An arginine on a loop, set among a glutamine, a glutamate and a proline, is the most distinctive residue of this site on a Streptomyces Mce-associated membrane protein. The binder is a nanobody. All structures and outcomes here come from computation, and none has been measured.

The target sequence: MPDAPLPNGGAPATTSLSSAPTPRSSTPWTGPASNADQDLPSDVAKVATAFTLAFVQHDARAGGDRSFATAGVRAAKFASGELAKALPQERPGQAAPWAALRAEQAVTTAEITSVVVPDGAPPPTATSALVRVAYTLTTTPVAGAPRKERDHLALRLEPTPDGWRVTALPWS

The starting nanobody: QVQLQESGGGLVQPGGSLRLSCAASGTTSDLLFMGWYRQAPGKERELVASIVGEDDIYYAESVEGRFTISRDNVKNTLYLQMNSLKPEDTAMYYCRDKIDQSWGQGTQVTVSS

The predicted pose of the binder on its target:
């Protein structure tokens, strides 16, 4: 493709040239040619990624995490408000999933596969961002084959004096 | 052990209503990060409705306007009011605590004429 990317998104991806000119004429494909992933600020994407990795990764080997909530302690660093208070708490509902990981001395690791504005969500503003983080989660037991699952989180982020922070998990 | 108990499912005709309940013992979050999910036979589990923060509520497009999620912090119970039920709402419905990433056992909803 010889064309440089252009901010205006005119015709069929055309040309190395300027393209700020006239309103484009209609074409058969005037349907949605979305570039929504290009609207997400880098700061927001970095915090969303860091939160997601911290939230979903566990190390249940001997000498690793002390409990399921250890991941929440790490994730709380990227959160604020009620979510940041809740994440570090040990909760009775965590006992069974933690025991399952401990039984295998498993490590869960995540590979981020996309970080975008969710379909149908408003674009980010100076005060709020909705972000969908998709990832592949690998559970690696000490013995046996790793298991892979695809999943995602939906996050709301808001600015604080220390930067953007996750404040909610709207549909995760 | 299991800290979430769903109830309120049943058989109902199209257009009918049901209210699901999720008793959530042991949580300290005041039900702020809870959600309802459903799974129809042969399909993946999907989010139906979720509470995030004090007044922040999300609904799946397929149920918006028909379903209402709510909470009662005195009874420590999450609710899903389901109105105008359709056959496609037939599924096992689950309550989830998003912080724990844990699931209840589910309650069956069947919408059939």
């Amino acid at each position: 493709m010889p064309d440089a990317p252009l901010p205006n998104g005119g015709a069929p991806a055309t040309t190395s040239l300027s393209s700020a000119p006239t309103p484009r004429s209609s074409t058969p494909w005037t349907g949605p040619a979305s570039n929504a992933d290009q609207d997400l600020p880098s700061d927001v994407a970095k915090v969303a990624t860091a939160f997601t990795l911290a939230f979903v990764q566990h190390d249940a080997r001997a000498g690793g995490d002390r409990s399921f909530a250890t991941a929440g302690v790490r994730a709380a660093k990227f959160a604020s408000g009620e979510l940041a208070k809740a994440l570090p708490q040990e909760r009775p509902g965590q006992a069974a999933p933690w025991a399952a990981l401990r039984a295998e001395q498993a490590v869960t690791t995540a590979e981020i596969t996309s970080v975008v504005v969710p379909d149908g969500a408003p674009p980010p503003t100076a005060t709020s961002a909705l972000v969908r983080v998709a990832y592949t989660l690998t559970t690696t037991p000490v013995a046996g084959a790793p298991r892979k699952e695809r999943d995602h989180l939906a996050l709301r982020l808001e600015p604080t004096p220390d930067g953007w922070r996750v404040t909610a998990l709207p549909w995760s | 052990q299991v800290q979430l108990q769903e109830s309120g499912g049943g058989l109902v005709q199209p257009g009918g209503s049901l209210r699901l309940s999720c008793a959530a013992s042991g949580t300290t979050s005041d039900l702020l990060f809870m959600g309802w999910y459903r799974q129809a036979p042969g399909k993946e589990r999907e989010l139906v409705a979720s509470i995030v923060g004090e007044d922040d509520i999300y609904y799946a497009e397929s149920v918006e306007g028909r379903f209402t999620i709510s909470r009662d912090n005195v009874k420590n119970t999450l609710y899903l009011q389901m109105n105008s039920l359709k056959p496609e709402d037939t599924a096992m419905y689950y309550c989830r605590d998003k912080i724990d990433q844990s699931w209840g056992q589910g309650t069956q909803v069947t919408v059939s004429s």

Numbering runs sequentially along each chain, without an antibody scheme. At the start, the binder's CDR3 meets that arginine, Arg91, while CDR1 lies against the target helix bearing Glu82, Leu83 and Ala86. CDR2 and the framework reach the target's Arg156 and its tail, Pro170 to Ser172. Each step changes the incumbent, the best nanobody so far, and is judged against it.

How does Lys98→His, in CDR3, affect the modelled bound state? It stabilises it greatly. The lysine packs on the target's Leu169 and hydrogen-bonds to the backbone of Leu169 and Pro170, whereas histidine keeps only the Leu169 contacts. As the pose shifts, the binder's Ile99 gains the target's Leu83 and its Phe33 loses Ala86. A compact, mostly neutral ring may sit better beside leucine than a long charged chain. His98 joins the incumbent.

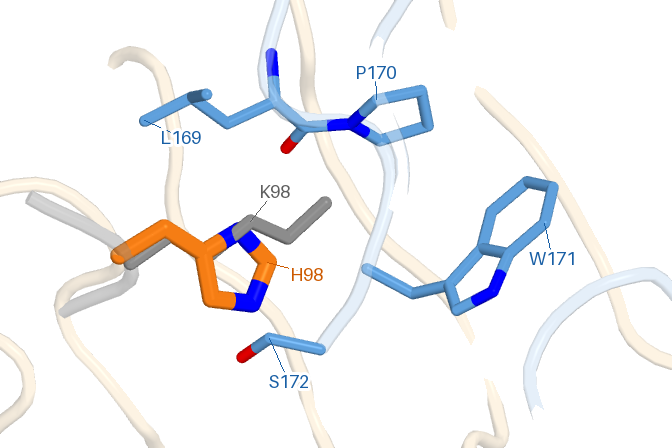
Lys98→His near the target's Leu169 to Ser172, with the old binder laid onto the new pose, the old side chain gray, the new one orange and target residues blue. The close-ups each come from a single predicted structure, whose polar contacts are dashed; the description keeps to bonds found in a majority of the models.

Is Asp56→Tyr + Asp100→Leu predicted to weaken or strengthen the association? It weakens it severely, and no reliable pose emerges. In CDR2, Asp56 forms a salt bridge with the target's Arg156. In CDR3, Asp100 forms one with Arg91, hydrogen-bonds to Gln94 and packs against both and Gly93. Removing two charge pairs is a plausible cause, though the blame cannot be divided here.

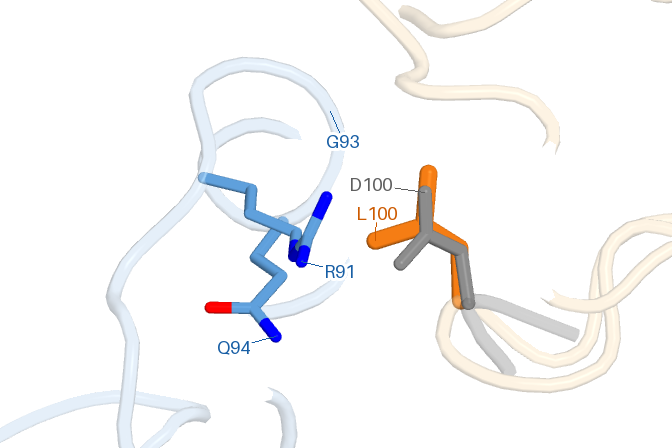
Asp100→Leu beside the target's Arg91, Gly93 and Gln94.

If we introduce Tyr58→His in CDR2, should we expect improvement? No, expect about the same. Tyrosine lies against the target's Pro21 and Thr22 and hydrogen-bonds to the Pro21 backbone. Histidine rests on Trp171 instead, and the shifted pose puts the binder's Asp30 near the target's like-charged Glu82. Gains and losses may cancel, and Tyr58 stays.

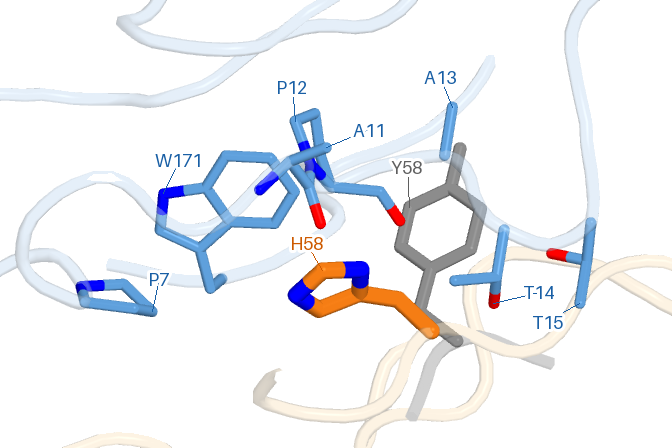
Tyr58→His with the target's Trp171, Pro7 and Ala11 to Thr15.

What is the predicted verdict on Phe33→Val: tighter, looser or the same? Far looser. This CDR1 ring rests on the target's Glu82 and Leu83, and with valine the binder cannot be placed confidently. A short, branched side chain probably cannot cover the same stretch of helix.

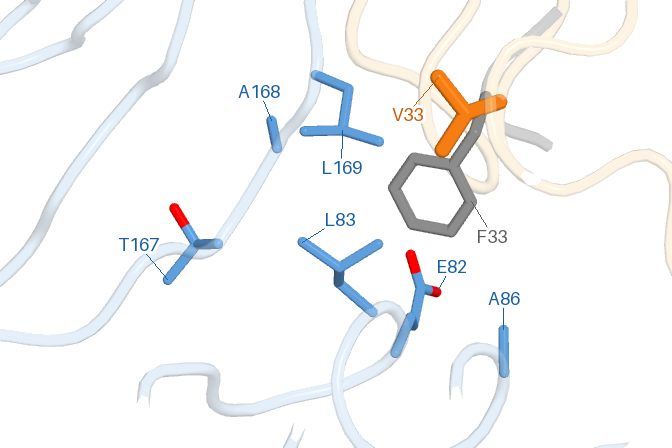
Phe33→Val overlaid on the incumbent's pose, near the target's Glu82, Leu83, Ala86 and Ala168.

How does Ile57→Pro compare with the incumbent in computed affinity? It falls far short, with no dependable pose. Ile57 only grazes the target's Ser19, so lost contact explains little. Proline restricts the backbone and removes an amide hydrogen, which may distort CDR2 right beside Asp56.

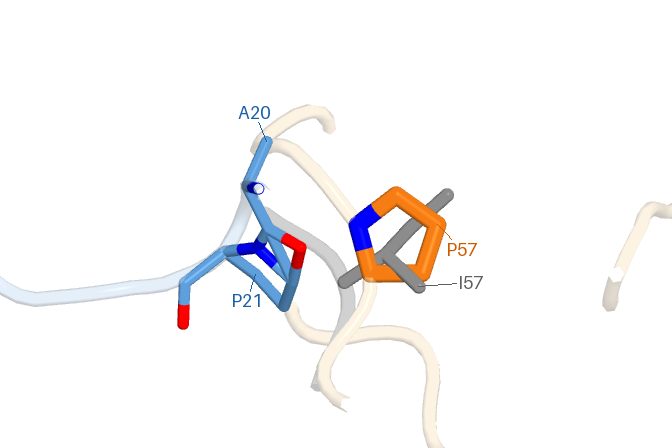
Ile57→Pro overlaid on the incumbent's pose, near the target's Ala20 and Pro21.

Should the target be held less tightly after Arg96→Tyr? Yes, much less, the model suggests. At the base of CDR3, Arg96 hydrogen-bonds to Ser172, the target's last residue, and the variant has no convincing pose. A rigid ring may fail to reproduce that bond, or may disturb the loop's footing.

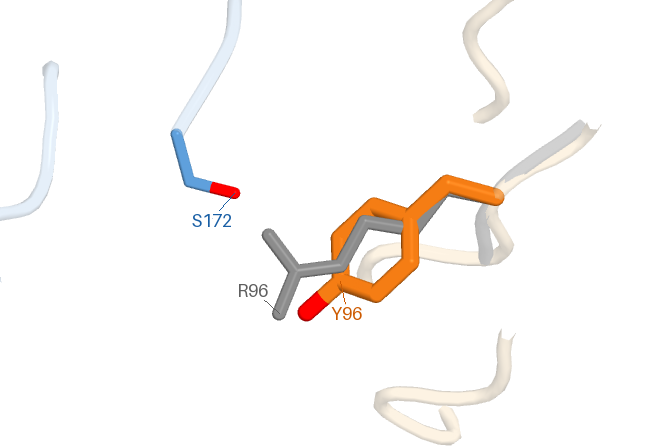
Arg96→Tyr overlaid on the incumbent's pose, beside the target's Ser172.

What does Asp56→Lys do to the predicted bound state? It destabilises it sharply. Lysine still touches the target's Arg156, but a salt bridge becomes a meeting of two positive charges, the likely cause. The pose moves too, taking the binder's Tyr58 off Pro21 and costing its Asp100 the Gly93 contact and the bond to Gln94.

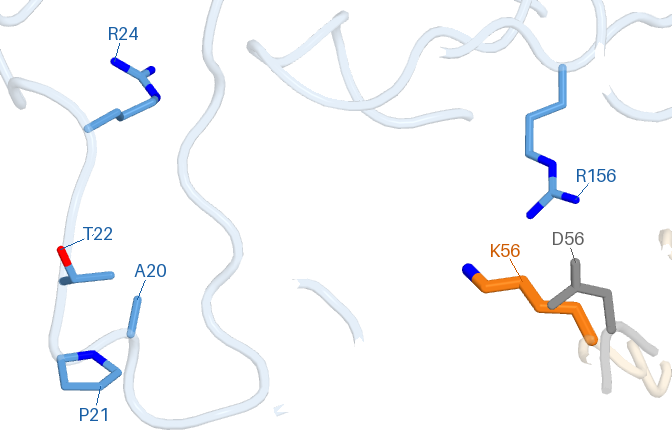
Asp56→Lys with the target's Arg156, Arg24 and Ala20 to Thr22.

Does Asp100→Leu alone weaken or strengthen the modelled association? It weakens it. Leucine still packs on the target's Arg91, Gly93 and Gln94 but offers no salt bridge or hydrogen bond, and the binder's Asp97 loses its own bridge to Arg91. New CDR1 contacts, Gly26 with the target's Gly93 and Thr28 with Arg91, do not compensate. This polar loop seems to want more than packing. The milder loss also suggests that Tyr56 contributed to the earlier double change's decline.

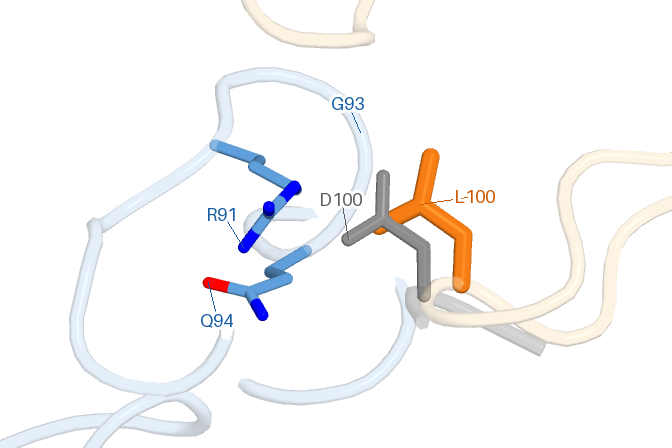
Asp100→Leu against the target's Arg91, Gly93 and Gln94.

Would we expect Asp97→Ser, in CDR3, to improve the binder? No, expect no meaningful difference. Aspartate pairs with the target's Arg91, while serine has no lasting contact. The binder's Tyr58 also slips off Pro21, and its Asp100 loses the bond to Gln94. Asp100 still pairs with Arg91, which may make a second bridge dispensable. The incumbent keeps Asp97.

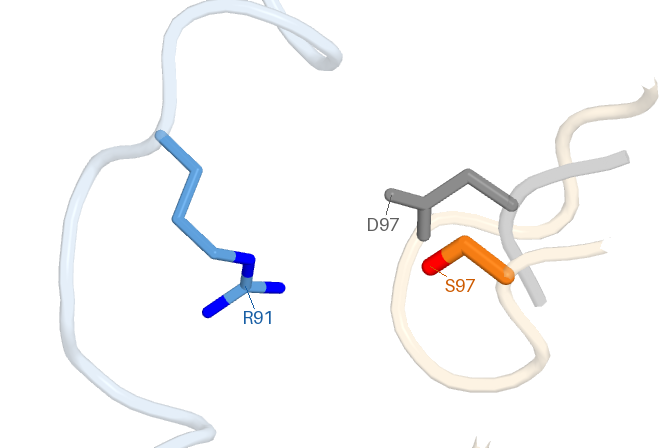
Asp97→Ser beside the target's Arg91.

Is Ser29→Glu + Gln101→Trp predicted to bind tighter, looser or the same? Much looser. In CDR1, position 29 goes from brushing the target's Arg91 to packing on Ala86 and Gln89. In CDR3, position 101 leaves Phe55 and merely skims the target's N-terminal stretch. The binder's Asp100 gains a bond to the Gly93 backbone but loses Arg91, and its Tyr37 loses a bond to the Ser172 backbone. Tryptophan may be too bulky, though neither change is isolated.

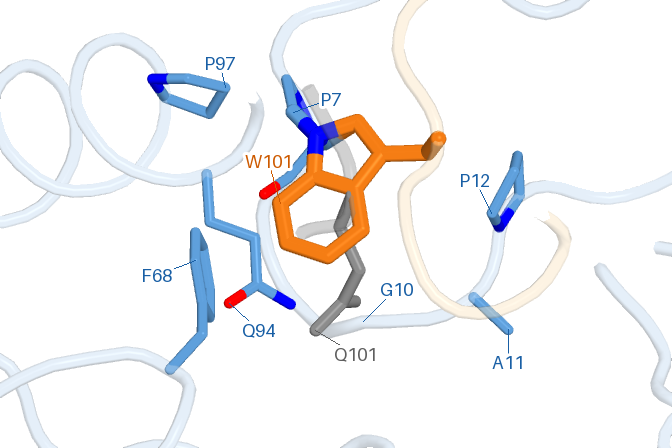
Gln101→Trp with the target's Pro7, Gly10 to Pro12, Phe68 and Gln94.

How does the computed affinity of Tyr58→Leu compare with the incumbent's? It is higher. In a shifted pose, leucine trades tyrosine's contacts with the target's Pro21 and Thr22 for packing on Ser18 and Trp171. Histidine also reaches Trp171 without benefit, so the advantage may lie in setting a nonpolar side chain against the indole. Leu58 is carried forward with His98.

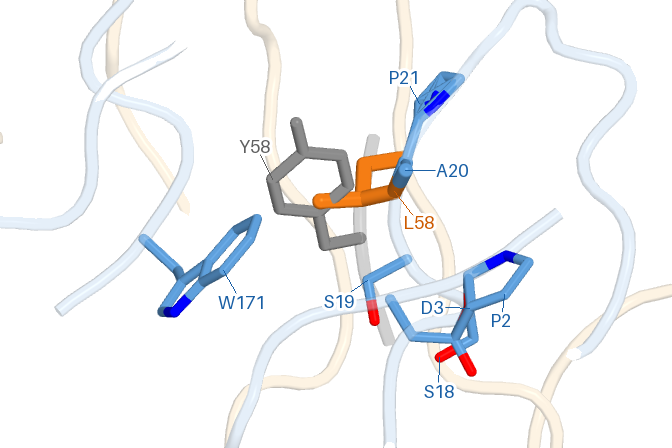
Tyr58→Leu with the target's Trp171 and Ser18 to Pro21.

Will the modelled grip loosen after Phe33→Ile + Gly53→Tyr? Yes, drastically, leaving no trustworthy pose. Phe33 now packs on the target's Glu82, Leu83 and Ala168, while Gly53 in CDR2 has no steady partner. Losing the ring could be responsible, as could crowding a place that had no side chain.

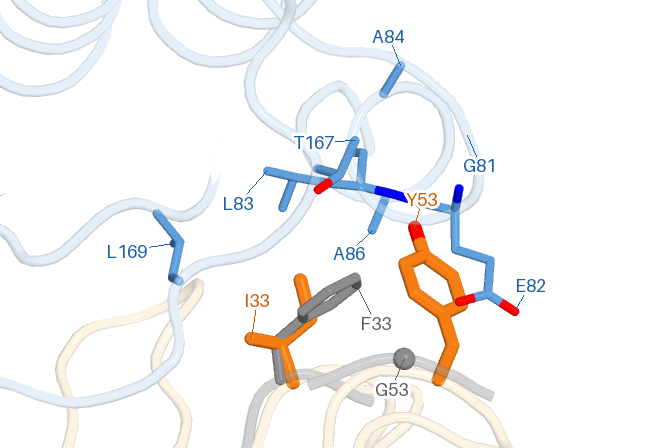
Phe33→Ile + Gly53→Tyr overlaid on the incumbent's pose, near the target's Gly81 to Ala84, Ala86 and Leu169.

How does the predicted bound state respond to Asp56→Trp + Ile57→Met? It is destabilised. Tryptophan lies against the target's Arg156 without the salt bridge, and methionine loses isoleucine's faint touch on Thr22 and Pro23. Aromatic rings can pair well with arginine, but the acid seems preferable here, as with the other changes at 56. Methionine's share is unknown.

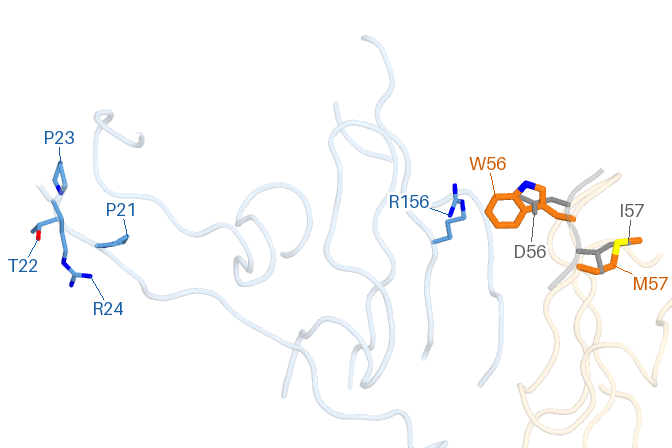
Asp56→Trp + Ile57→Met with the target's Arg156 and Pro21 to Arg24.

Does Phe33→Ile by itself strengthen or weaken the computed association? It weakens it greatly, again without a credible pose, so Tyr53 is not needed for such a loss. Like valine, isoleucine is hydrophobic but branches near the backbone. The target's Glu82, Leu83 and Ala168 apparently call for the reach and flat face of a ring.

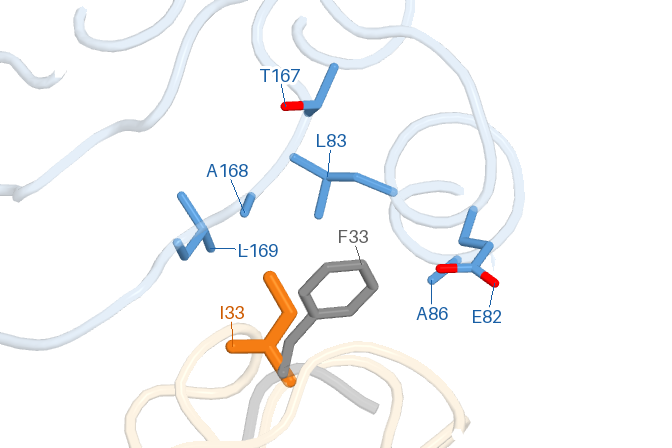
Phe33→Ile overlaid on the incumbent's pose, near the target's Glu82, Leu83, Ala86 and Ala168.

Should we expect a better binder from Thr28→Ser + Leu32→Phe, both in CDR1? No, expect a decline. Threonine hydrogen-bonds to the target's Gln89, whereas serine only brushes Gln89 and Arg91. Phenylalanine packs on Glu82 as leucine does, with no new partner. The lost bond may matter, but the larger ring could equally be what shifts the pose.

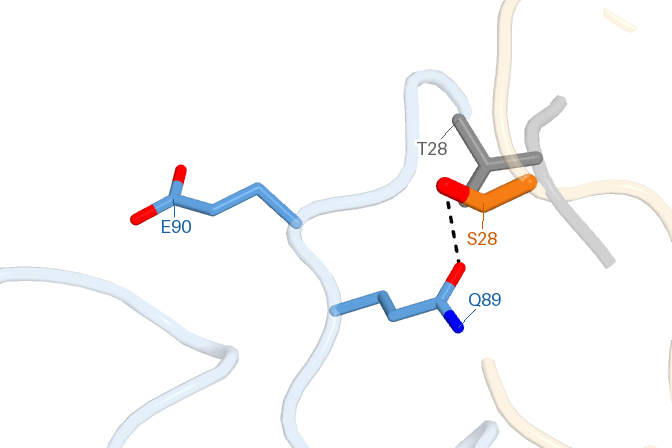
Thr28→Ser beside the target's Gln89 and Glu90.

What does the model make of Asp100→Thr: tighter, looser or the same? Looser. Threonine retains the packing on the target's Arg91 and Gln94 but loses both the salt bridge and the hydrogen bond. As with leucine, the cost appears to come from giving up polar interactions without forming another at this position.

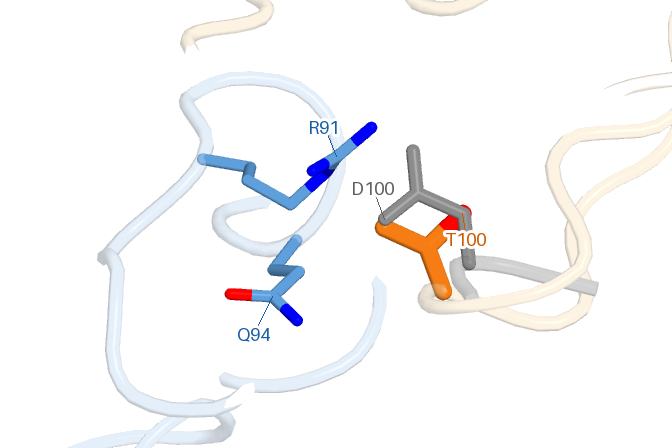
Asp100→Thr beside the target's Arg91 and Gln94.

Where does Gln101→Glu stand against the incumbent in predicted affinity? Far below it. Glutamine packs on the target's Phe55, while glutamate scarcely reaches Phe55 and Leu153, and the binder's Asp100 loses its bond to Gln94. The two side chains are nearly the same shape, so the likely problem is charge, poorly accommodated beside nonpolar residues and near the target's Asp151.

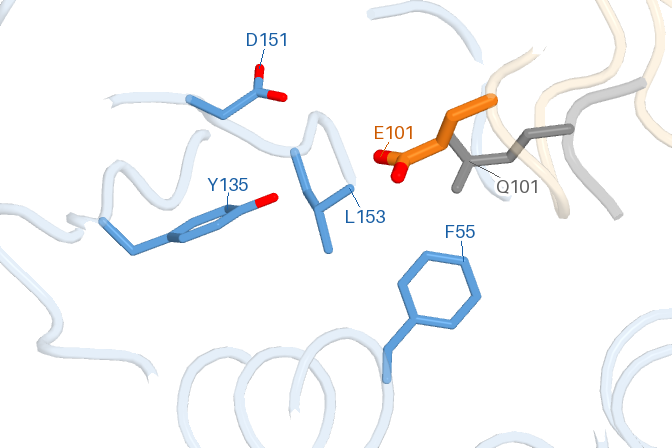
Gln101→Glu with the target's Phe55, Tyr135, Asp151 and Leu153.

Is the target expected to be held less tightly after Glu54→Ser + Asp100→Ser? No, more tightly. In CDR2, Glu54 sits near the target's like-charged Glu82, and serine replaces that repulsion with hydrogen bonds, one involving backbone. Ser100 gives up the Arg91 bridge and the Gln94 bond, but still packs on Gln94 and bonds to the Pro92 backbone. In the new pose, the binder's Ala24 and Thr27 reach Pro92, and its Leu32 makes a backbone hydrogen bond with Arg91. Relief at Glu82 and the new bonds plausibly outweigh the lost bridge, but neither serine is tested alone. Both are kept.

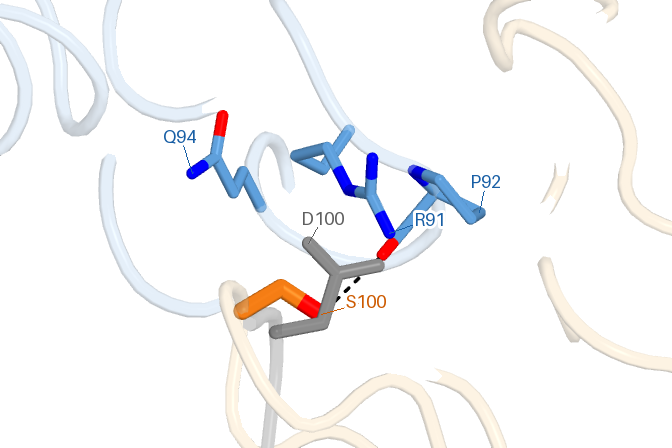
Asp100→Ser beside the target's Arg91, Pro92 and Gln94.

The best design overall carries Glu54→Ser + Tyr58→Leu + Lys98→His + Asp100→Ser. It is predicted to bind far better than the start, and its interface is modelled with confidence.

Its sequence: QVQLQESGGGLVQPGGSLRLSCAASGTTSDLLFMGWYRQAPGKERELVASIVGSDDILYAESVEGRFTISRDNVKNTLYLQMNSLKPEDTAMYYCRDHISQSWGQGTQVTVSS

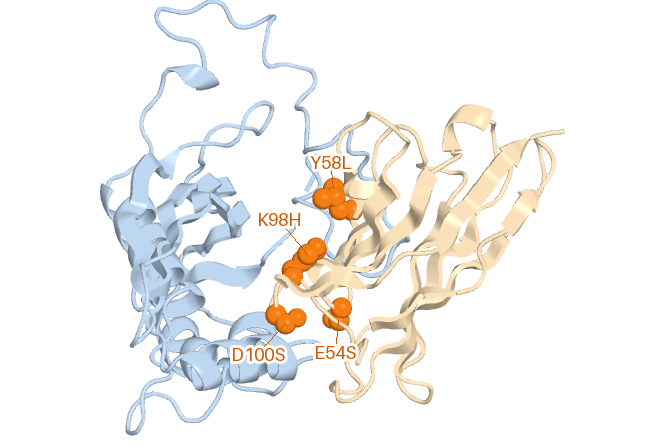
The whole final complex, with the target pale blue, the binder pale orange and side chains that differ from the start as orange spheres.

For this target, the predictions favor an aromatic ring at binder position 33 against the Glu82 to Ala86 helix, with Ile99 packing nearby, and an acid at 56 facing Arg156. Along the target's tail, they favor histidine at 98 by Leu169, leucine at 58 on Trp171 and arginine at 96 bonding to Ser172. Neutral glutamine at 101 suits the target's Phe55.

The target's Arg91 loop appears to want polar partners. Binder position 100 does well as aspartate, or as a backbone-bonding serine when accompanied by Ser54 facing Glu82 and with Asp97 still bridging Arg91. The predictions argue against valine or isoleucine at 33, lysine at 56, proline at 57, tyrosine at 96, glutamate at 101, and side chains at 100 that only pack.